Supplementary Note: Residue changes in a 68-residue minibinder against the histidine kinase domain of PmrB

The site considered here poses a mixed chemical problem. One target helix offers a greasy stripe, made by Leu78, Ala82 and Ile86, hemmed in by charge: Glu75, Glu80 and Asp87 are acidic, while Arg83 is basic. Beside it runs a target strand, Glu91 to Glu97, whose backbone can pair with a strand from a partner. A binder must therefore cover the grease, answer charges of both signs and keep its own strand in register.

The target is the histidine kinase domain of the sensor protein kinase PmrB from Pseudomonas aeruginosa, part of a two-component system linked to polymyxin resistance. All structures and outcomes described here are computed; none has been measured in the laboratory.

Target sequence: DAAHEIRTPLASLRTHAQVALRSEDPKAHARGLLQVSRSVERISTLMEQILLLARLDGDALLEQFHPVNLATLAEDVLSELARQAIDKDIELSLHQETVYVMGIDLWLKAMVGNLVGNALRYTPAGGQVEIRVENRAQHAVLRVRDNGPGVALEEQQAIFTRFYRSPATSSGEGSGLGLPIVKRIVELHFGSIGLGKGLEGKGLEVQVFLPKTQ

Starting minibinder sequence: MSSDPGLPLWIVPLEDAAGRWTPFLVRAADPEDALEEARRLVPDPAAIRNDRVGKLEREGNTLRLTAA

This is the structural model for those sequences.
Amino acid sequence: DAAHEIRTPLASLRTHAQVALRSEDPKAHARGLLQVSRSVERISTLMEQILLLARLDGDALLEQFHPVNLATLAEDVLSELARQAIDKDIELSLHQETVYVMGIDLWLKAMVGNLVGNALRYTPAGGQVEIRVENRAQHAVLRVRDNGPGVALEEQQAIFTRFYRSPATSSGEGSGLGLPIVKRIVELHFGSIGLGKGLEGKGLEVQVFLPKTQ
Amino acid sequence: MSSDPGLPLWIVPLEDAAGRWTPFLVRAADPEDALEEARRLVPDPAAIRNDRVGKLEREGNTLRLTAA
Repeated sequence: DAAHEIRTPLASLRTHAQVALRSEDPKAHARGLLQVSRSVERISTLMEQILLLARLDGDALLEQFHPVNLATLAEDVLSELARQAIDKDIELSLHQETVYVMGIDLWLKAMVGNLVGNALRYTPAGGQVEIRVENRAQHAVLRVRDNGPGVALEEQQAIFTRFYRSPATSSGEGSGLGLPIVKRIVELHFGSIGLGKGLEGKGLEVQVFLPKTQ
Repeated sequence: MSSDPGLPLWIVPLEDAAGRWTPFLVRAADPEDALEEARRLVPDPAAIRNDRVGKLEREGNTLRLTAA
């Protein structure tokens, strides 16, 4: 599966380079180089996500667990993704209650980043994305909601499958590894992941339940 | 001026030569003042590559970011 997903942008890269090399038009050279650059970026992103998934399959991670403030982590992600929200005129909000989980800061940050990044990617310009960090009796709860196109009921199990991309949100971008990475990180932190309706009765809500620290 | 807690808080995106961006926070009355204040305070004003800024508002436990 990974090899197949790498072959696609690699073939695109080769095609655009070959077309540009055969043309004598300087604009065709510029367009070709832009598309080559896009293909390289896509391959690089895909490789990083594959390596992350491979590393998350290791067994030694528990010795690196420490108390992590999920609210502070979510605030950091909001700040890091602010440019994407600004560029699309998306209202990005965070409701935060202090709650700690045992985990690895880097991986939990990647989890939150993937959820919010997906919401921003697939929510139309002018839309809304809401992050909630909630301190509940038995769990720390992270919810990421948007008012975008959502996910059809029949697709809701498939979106956690590696390399799956929804037809409704398929723009030719994205690797199909964001939610599988989130699912793996949640599993390694002894949590669970669920889906619900997003904002305004539409869109998607992704729910993550993690054990609290005592 | 930029430290006045009564003024709105803005995120001004900075972009380095490698294309990486970071948020720069500044207090200002409006987005134009935010850009002007950021240009005065940042080490390299050329890092401000466009004039899009975000308004960051806190109400209780909720932070809200909107584009200006």

In the modelled starting complex, strand 4 of the binder lies along the target strand. Binder Leu63 and Leu65 make backbone hydrogen bonds with target Leu94 and Leu92, and binder Asn61 does the same with target Gln96. Binder strands 1 to 3 face the target helix. Each candidate below carries one mutation and is compared with the running best, which at first is the starting design.

1. The first candidate carries p.Leu65Gln, in strand 4 of the binder. Leu65 covers target Ala82 and Leu92 with its side chain, while its backbone pairs with Leu92. The mutation is predicted to be strongly harmful, and the running best is unchanged. The model gives no reliable placement for Gln65, so its new contacts cannot be described. A likely reason for the loss is polarity: glutamine puts an amide where the greasy target surface had a hydrocarbon partner.

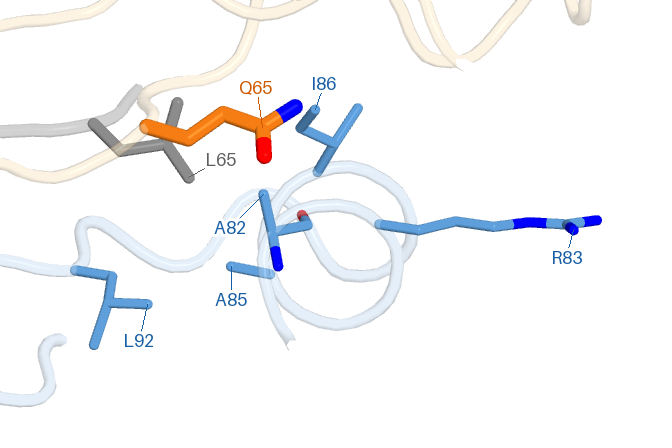
Close-up of p.Leu65Gln laid onto the earlier design's pose, with the old side chain gray, the new one orange and target residues Ala82, Arg83, Ala85, Ile86 and Leu92 blue. These views use one predicted model apiece and draw its polar contacts as dashes; the text goes by what most predictions agree on, which may be fewer bonds.

2. The next candidate carries p.Leu25Arg, in strand 2. Leu25 has no steady contact with the target, though acidic Glu75 lies in the neighborhood. Against the running best, this mutation is predicted to be helpful, and it is carried forward. In the model, Arg25 forms a salt bridge with target Glu75 and a hydrogen bond to target Ser79. The gain plausibly comes from charge, since a positive side chain now meets a negative one where leucine offered nothing.

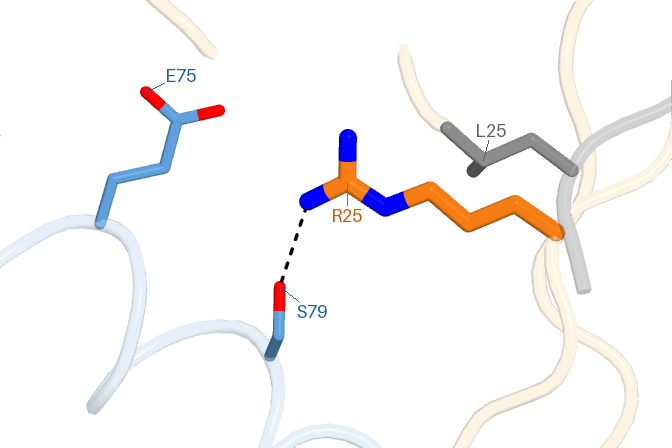
Close-up of p.Leu25Arg with target residues Glu75 and Ser79.

3. Here the mutation is p.Pro13Arg, in strand 1, where Pro13 rests against target Arg83. It is predicted to be strongly harmful, and the running best stays as it was. Arg13 still lies against Arg83 and gains a salt bridge with target Asp87, yet it also brings a second positive charge close to Arg83. Several neighbors shift as well: binder Arg52 exchanges target Asp89 for Asp87, and binder Pro23 loses its contact with target Ser79. Repulsion between the two arginines may outweigh the new salt bridge.

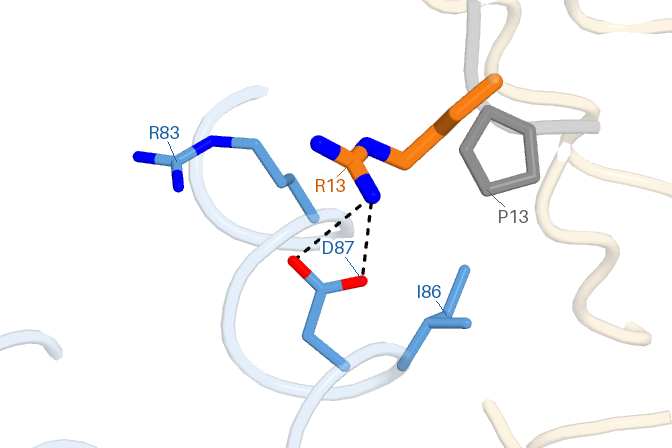
Close-up of p.Pro13Arg with target residues Arg83, Ile86 and Asp87.

4. This candidate carries p.Leu63Ala, in strand 4. The Leu63 side chain covers target Glu75 and Leu78, and its backbone pairs with target Leu94. The mutation is predicted to be harmful and is not carried forward. Ala63 keeps the backbone pairing but loses both side-chain contacts. Elsewhere, binder Thr62 gains a hydrogen bond to target His95, while binder Arg58 loses one to target Gln96. The simplest inference is one of size: alanine is too short to cover the surface that leucine covered.

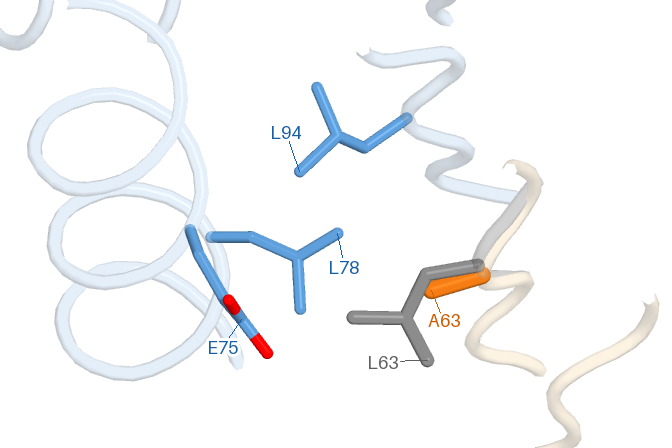
Close-up of p.Leu63Ala with target residues Glu75, Leu78 and Leu94.

5. The mutation in this candidate is p.Leu56Tyr, in strand 3. Leu56 sits at the margin of the interface, with only a marginal contact to target Leu78. Set against the running best, tyrosine is predicted to be harmful, so leucine is retained. On paper Tyr56 does more, resting on Leu78 and hydrogen bonding to target Glu75. However, binder Leu63 gives up Leu78 for target Leu94, and binder Ala67 loses target Asp89. The bulkier ring may crowd its neighbors, at a cost greater than its own contacts repay.

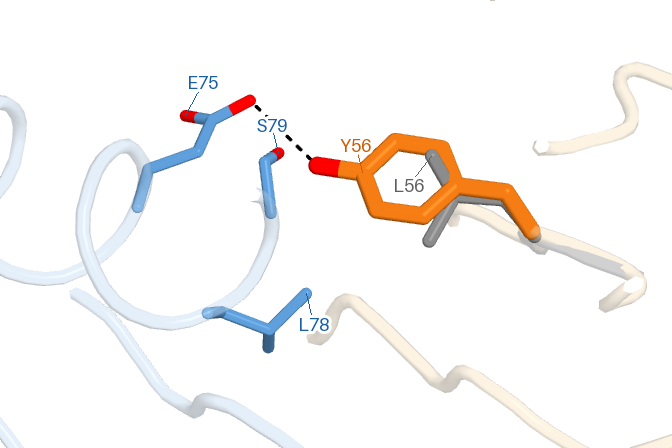
Close-up of p.Leu56Tyr with target residues Glu75, Leu78 and Ser79.

6. Strand 4 is revisited with p.Arg64Lys. Arg64 lies over target Glu91 and Ser93 and forms a salt bridge with Glu91. The mutation is predicted to be harmless, with no real change from the running best, and it is not adopted. Lys64 reproduces every one of those contacts. Because lysine carries the same positive charge on a similarly long side chain, this near-equivalence is unsurprising.

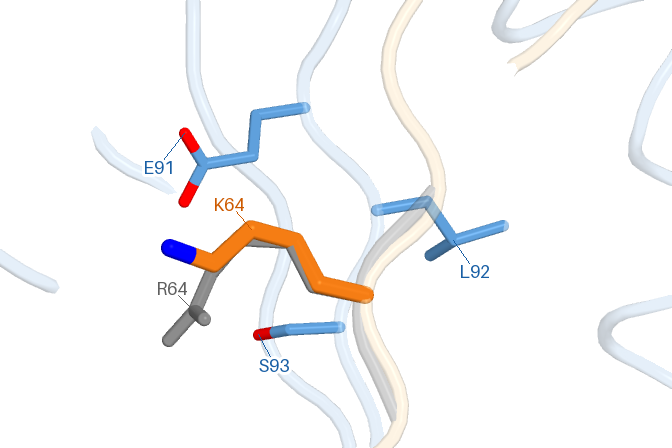
Close-up of p.Arg64Lys with target residues Glu91, Leu92 and Ser93.

7. The change is now p.Glu32Ala, in helix 1, where Glu32 makes no steady contact with the target. It is predicted to be harmless, and the running best is kept. Ala32 does not touch the target either. The model does show a new hydrogen bond from the backbone of binder Ala18 to target Arg38, but without any clear benefit. A position this remote has little direct means of influencing the interface.

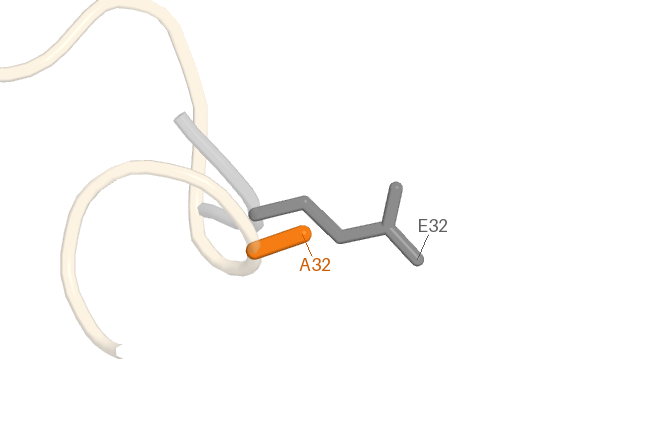
Close-up of p.Glu32Ala, where no target residue is close enough to be drawn.

8. In strand 3, the candidate carries p.Arg52Glu, a reversal of charge. Arg52 hydrogen bonds to the backbone of target Ile86, lies against the same residue and forms a salt bridge with target Asp89. The mutation is predicted to be harmful, and arginine is kept. Glu52 finds a new salt bridge with target Arg83 and still touches Ile86, but it sits near target Asp87, which is also negative. The contact between binder Ala67 and Asp89 disappears too. Like-charge repulsion, together with the lost Asp89 salt bridge, probably accounts for the result.

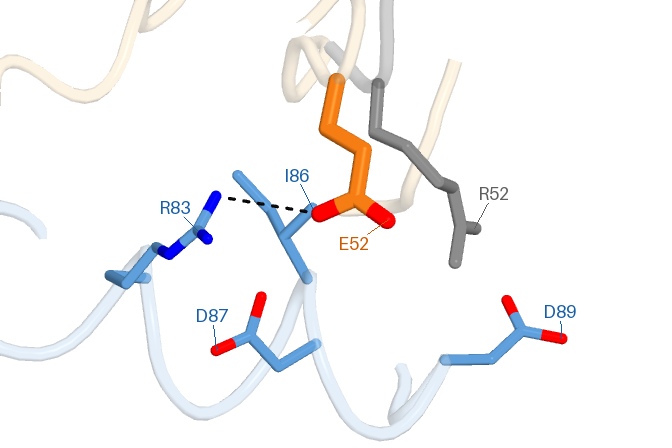
Close-up of p.Arg52Glu with target residues Arg83, Ile86, Asp87 and Asp89.

9. The candidate here carries p.Arg64Tyr, at the strand 4 position where arginine touches target Glu91 and Ser93 and forms a salt bridge with Glu91. The mutation is predicted to be harmless, and it is not carried forward. Tyr64 stays against Ser93 but loses Glu91 altogether, while binder Thr62 gains a contact with target His95. The Glu91 salt bridge therefore seems to contribute little to the predicted binding.

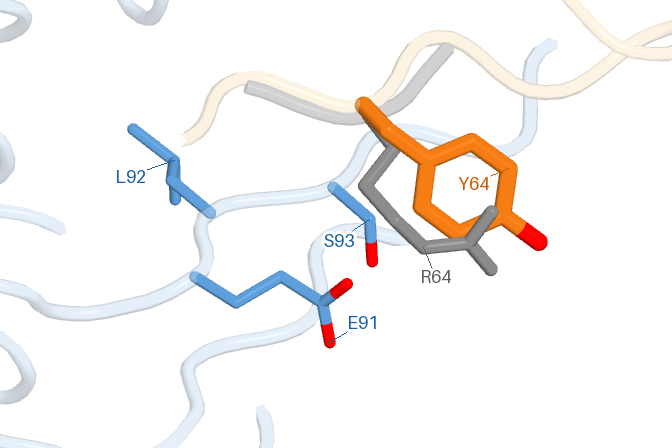
Close-up of p.Arg64Tyr with target residues Glu91, Leu92 and Ser93.

10. This candidate carries p.Phe24His, in strand 2, next to Arg25. Phe24 has no steady contact with the target. The mutation is predicted to be helpful, and it joins the running best. His24 does not touch the target either. The differences lie elsewhere in the binder: Ile11 now reaches target Ser79, Pro13 reaches target Ile86, and Arg25 lies more fully against target Glu75. These shifts accompany the gain, but the contacts do not show how histidine would cause them.

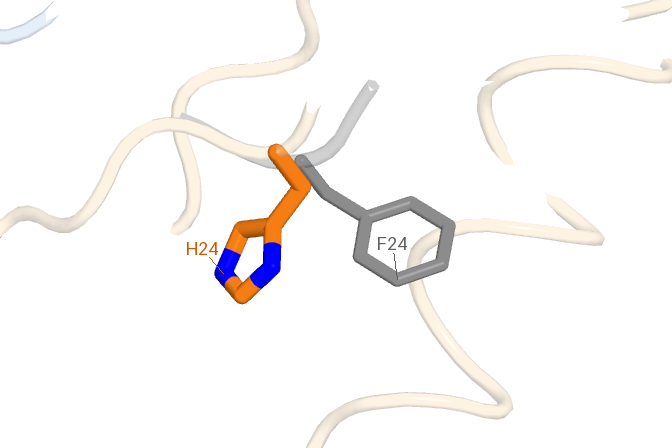
Close-up of p.Phe24His, where no target residue is close enough to be drawn.

11. The mutation is p.Ser3Thr, in the loop near the start of the chain, where Ser3 has no steady contact with the target. Compared with the running best it is predicted to be harmless, and serine is retained. Thr3 makes no target contact, and no other contact changes. Serine and threonine are both small and carry a hydroxyl group, so little difference would be expected.

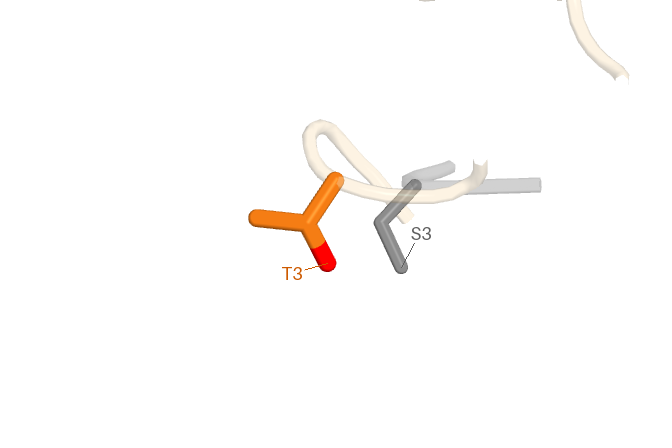
Close-up of p.Ser3Thr, where no target residue is close enough to be drawn.

12. The mutation p.Leu56Tyr returns, now in a binder that carries His24 as well as Arg25. Leu56 again has only a slight contact with target Leu78. The mutation is predicted to be harmful in this background too, and leucine stays. Tyr56 rests on Leu78, this time without a hydrogen bond to target Glu75. Binder Arg25 loses its packing against Glu75, and binder Arg64 loses its packing against target Glu91. As before, the larger side chain may disturb better-placed neighbors.

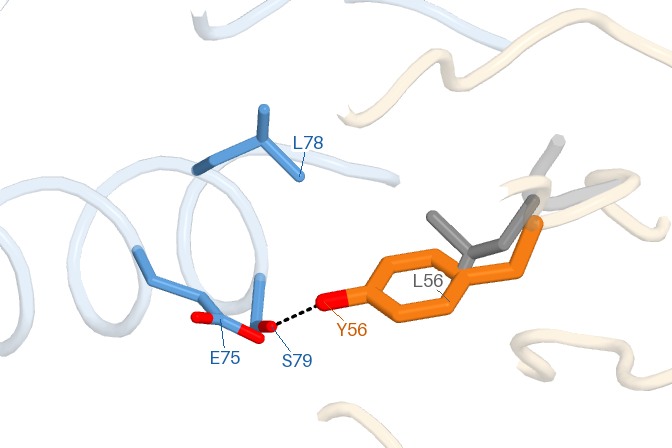
Close-up of p.Leu56Tyr in the later background, with target residues Glu75, Leu78 and Ser79.

13. The next mutation, p.Ala29Arg, falls in a binder loop, where Ala29 has no steady contact with the target. It is predicted to be harmless and is not adopted. Arg29 finds no target partner. Binder Arg64 exchanges its salt bridge with target Glu91 for packing against target Ser93, with no evident consequence. Added positive charge seems to bring nothing here, probably because no acidic target residue is within reach.

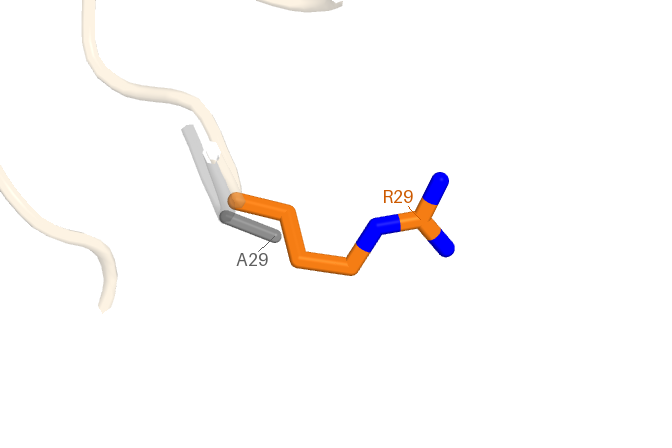
Close-up of p.Ala29Arg, where no target residue is close enough to be drawn.

14. Strand 1 is changed again, with p.Pro13Val. Pro13 now lies against both target Arg83 and target Ile86. The mutation is predicted to be helpful, and it is carried forward. Val13 keeps Arg83 but not Ile86. Around it, binder Arg52 packs on Arg83 and moves its salt bridge from target Asp89 to Asp87, losing its hydrogen bond to the Ile86 backbone, while binder Ala67 leaves Ile86. Valine is greasy, uncharged and well suited to a strand, which may explain the gain, although the wider rearrangement leaves the cause uncertain.

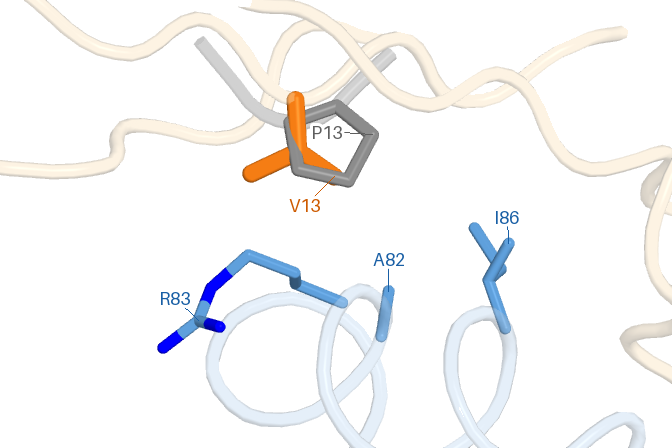
Close-up of p.Pro13Val with target residues Ala82, Arg83 and Ile86.

15. The candidate carries p.Leu65Met, in strand 4. Leu65 covers target Leu78, Ala82 and Leu92, and its backbone pairs with Leu92. The mutation is predicted to be harmless, and leucine is kept. Met65 retains Ala82, Leu92 and the backbone pairing, losing only Leu78. Methionine is also large and greasy, so it can plausibly stand in for leucine where polar glutamine could not.

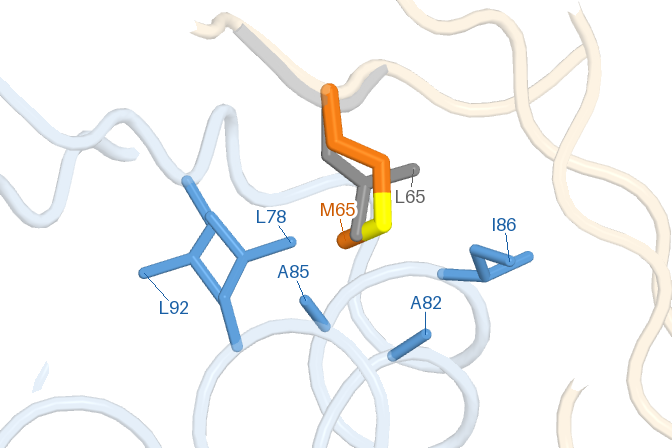
Close-up of p.Leu65Met with target residues Leu78, Ala82, Ala85, Ile86 and Leu92.

16. This candidate carries p.Ile48Thr, in a loop, at a residue with no steady contact with the target. It is predicted to be harmless, and the running best is unchanged. Thr48 does not touch the target, and no contact elsewhere differs. Exchanging a greasy side chain for a more polar one appears to matter little this far from the interface.

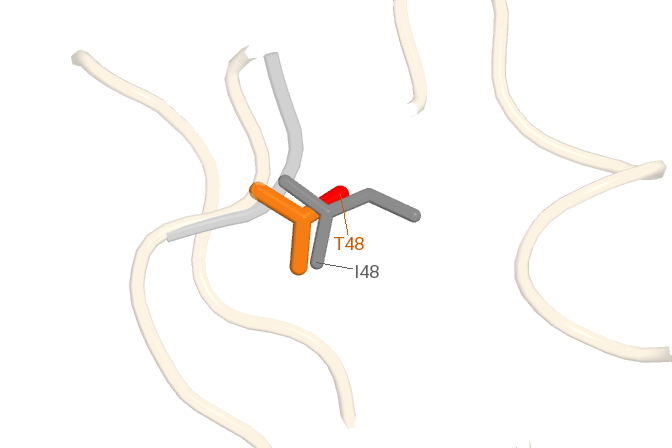
Close-up of p.Ile48Thr, where no target residue is close enough to be drawn.

17. The candidate carries p.Leu63Pro, in strand 4. Leu63 covers target Glu75 and Leu78 and pairs through its backbone with target Leu94. The mutation is predicted to be strongly harmful, and leucine remains. Pro63 is still modelled with the Leu94 pairing and now packs on that residue, but it loses Glu75 and Leu78. Nearby, binder Asn61 loses its backbone pairing with target Gln96, and binder Leu65 its packing on target Leu92. Proline's rigid ring suits a strand poorly, a likely reason for the wider damage.

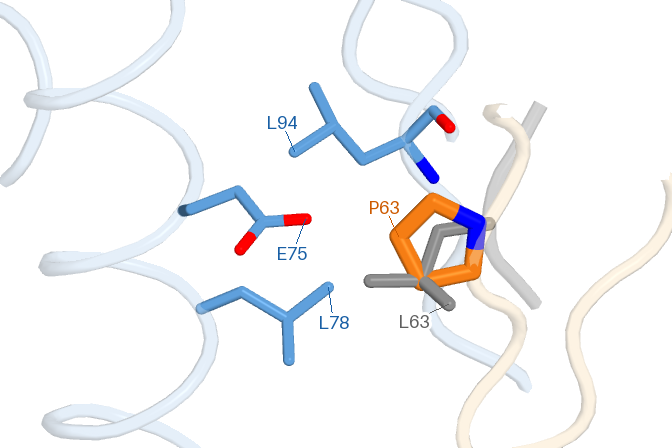
Close-up of p.Leu63Pro with target residues Glu75, Leu78 and Leu94.

The overall best design is thus the starting sequence with p.Pro13Val/p.Phe24His/p.Leu25Arg. It is predicted to be far better than the starting design, and its interface is modelled with confidence.

Final minibinder sequence: MSSDPGLPLWIVVLEDAAGRWTPHRVRAADPEDALEEARRLVPDPAAIRNDRVGKLEREGNTLRLTAA

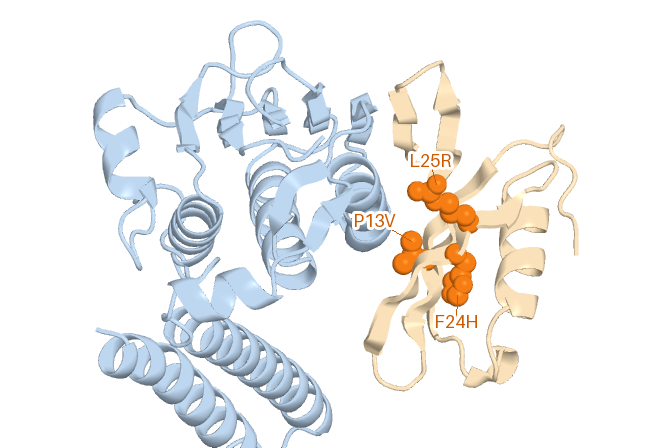
The whole final complex, with the target pale blue, the binder pale orange and the side chains that differ from the start shown as orange spheres.

What the predictions favor is a binder whose strand 4 pairs with the target strand while its side chains cover the greasy stripe on the helix. Position 63 wants leucine: alanine is too small, and proline is worse still. Position 65 wants a large greasy side chain; leucine and methionine serve equally well, whereas glutamine does not.

Around this core, charge has to match locally. Arginine at position 25 suits target Glu75 and Ser79, and arginine at position 52 suits the acidic residues Asp87 and Asp89, where glutamate is disfavored. Position 13, beside target Arg83, favors uncharged valine over proline, and arginine should be avoided there. Position 64 is tolerant, since arginine, lysine and tyrosine are predicted to perform alike.

Position 56 favors leucine over tyrosine in both backgrounds tried, a reminder that added contacts do not guarantee a better prediction. Histidine at position 24 is favored over phenylalanine for reasons the contacts do not reveal. The changes tried at positions 3, 29, 32 and 48, all away from the target, make little difference.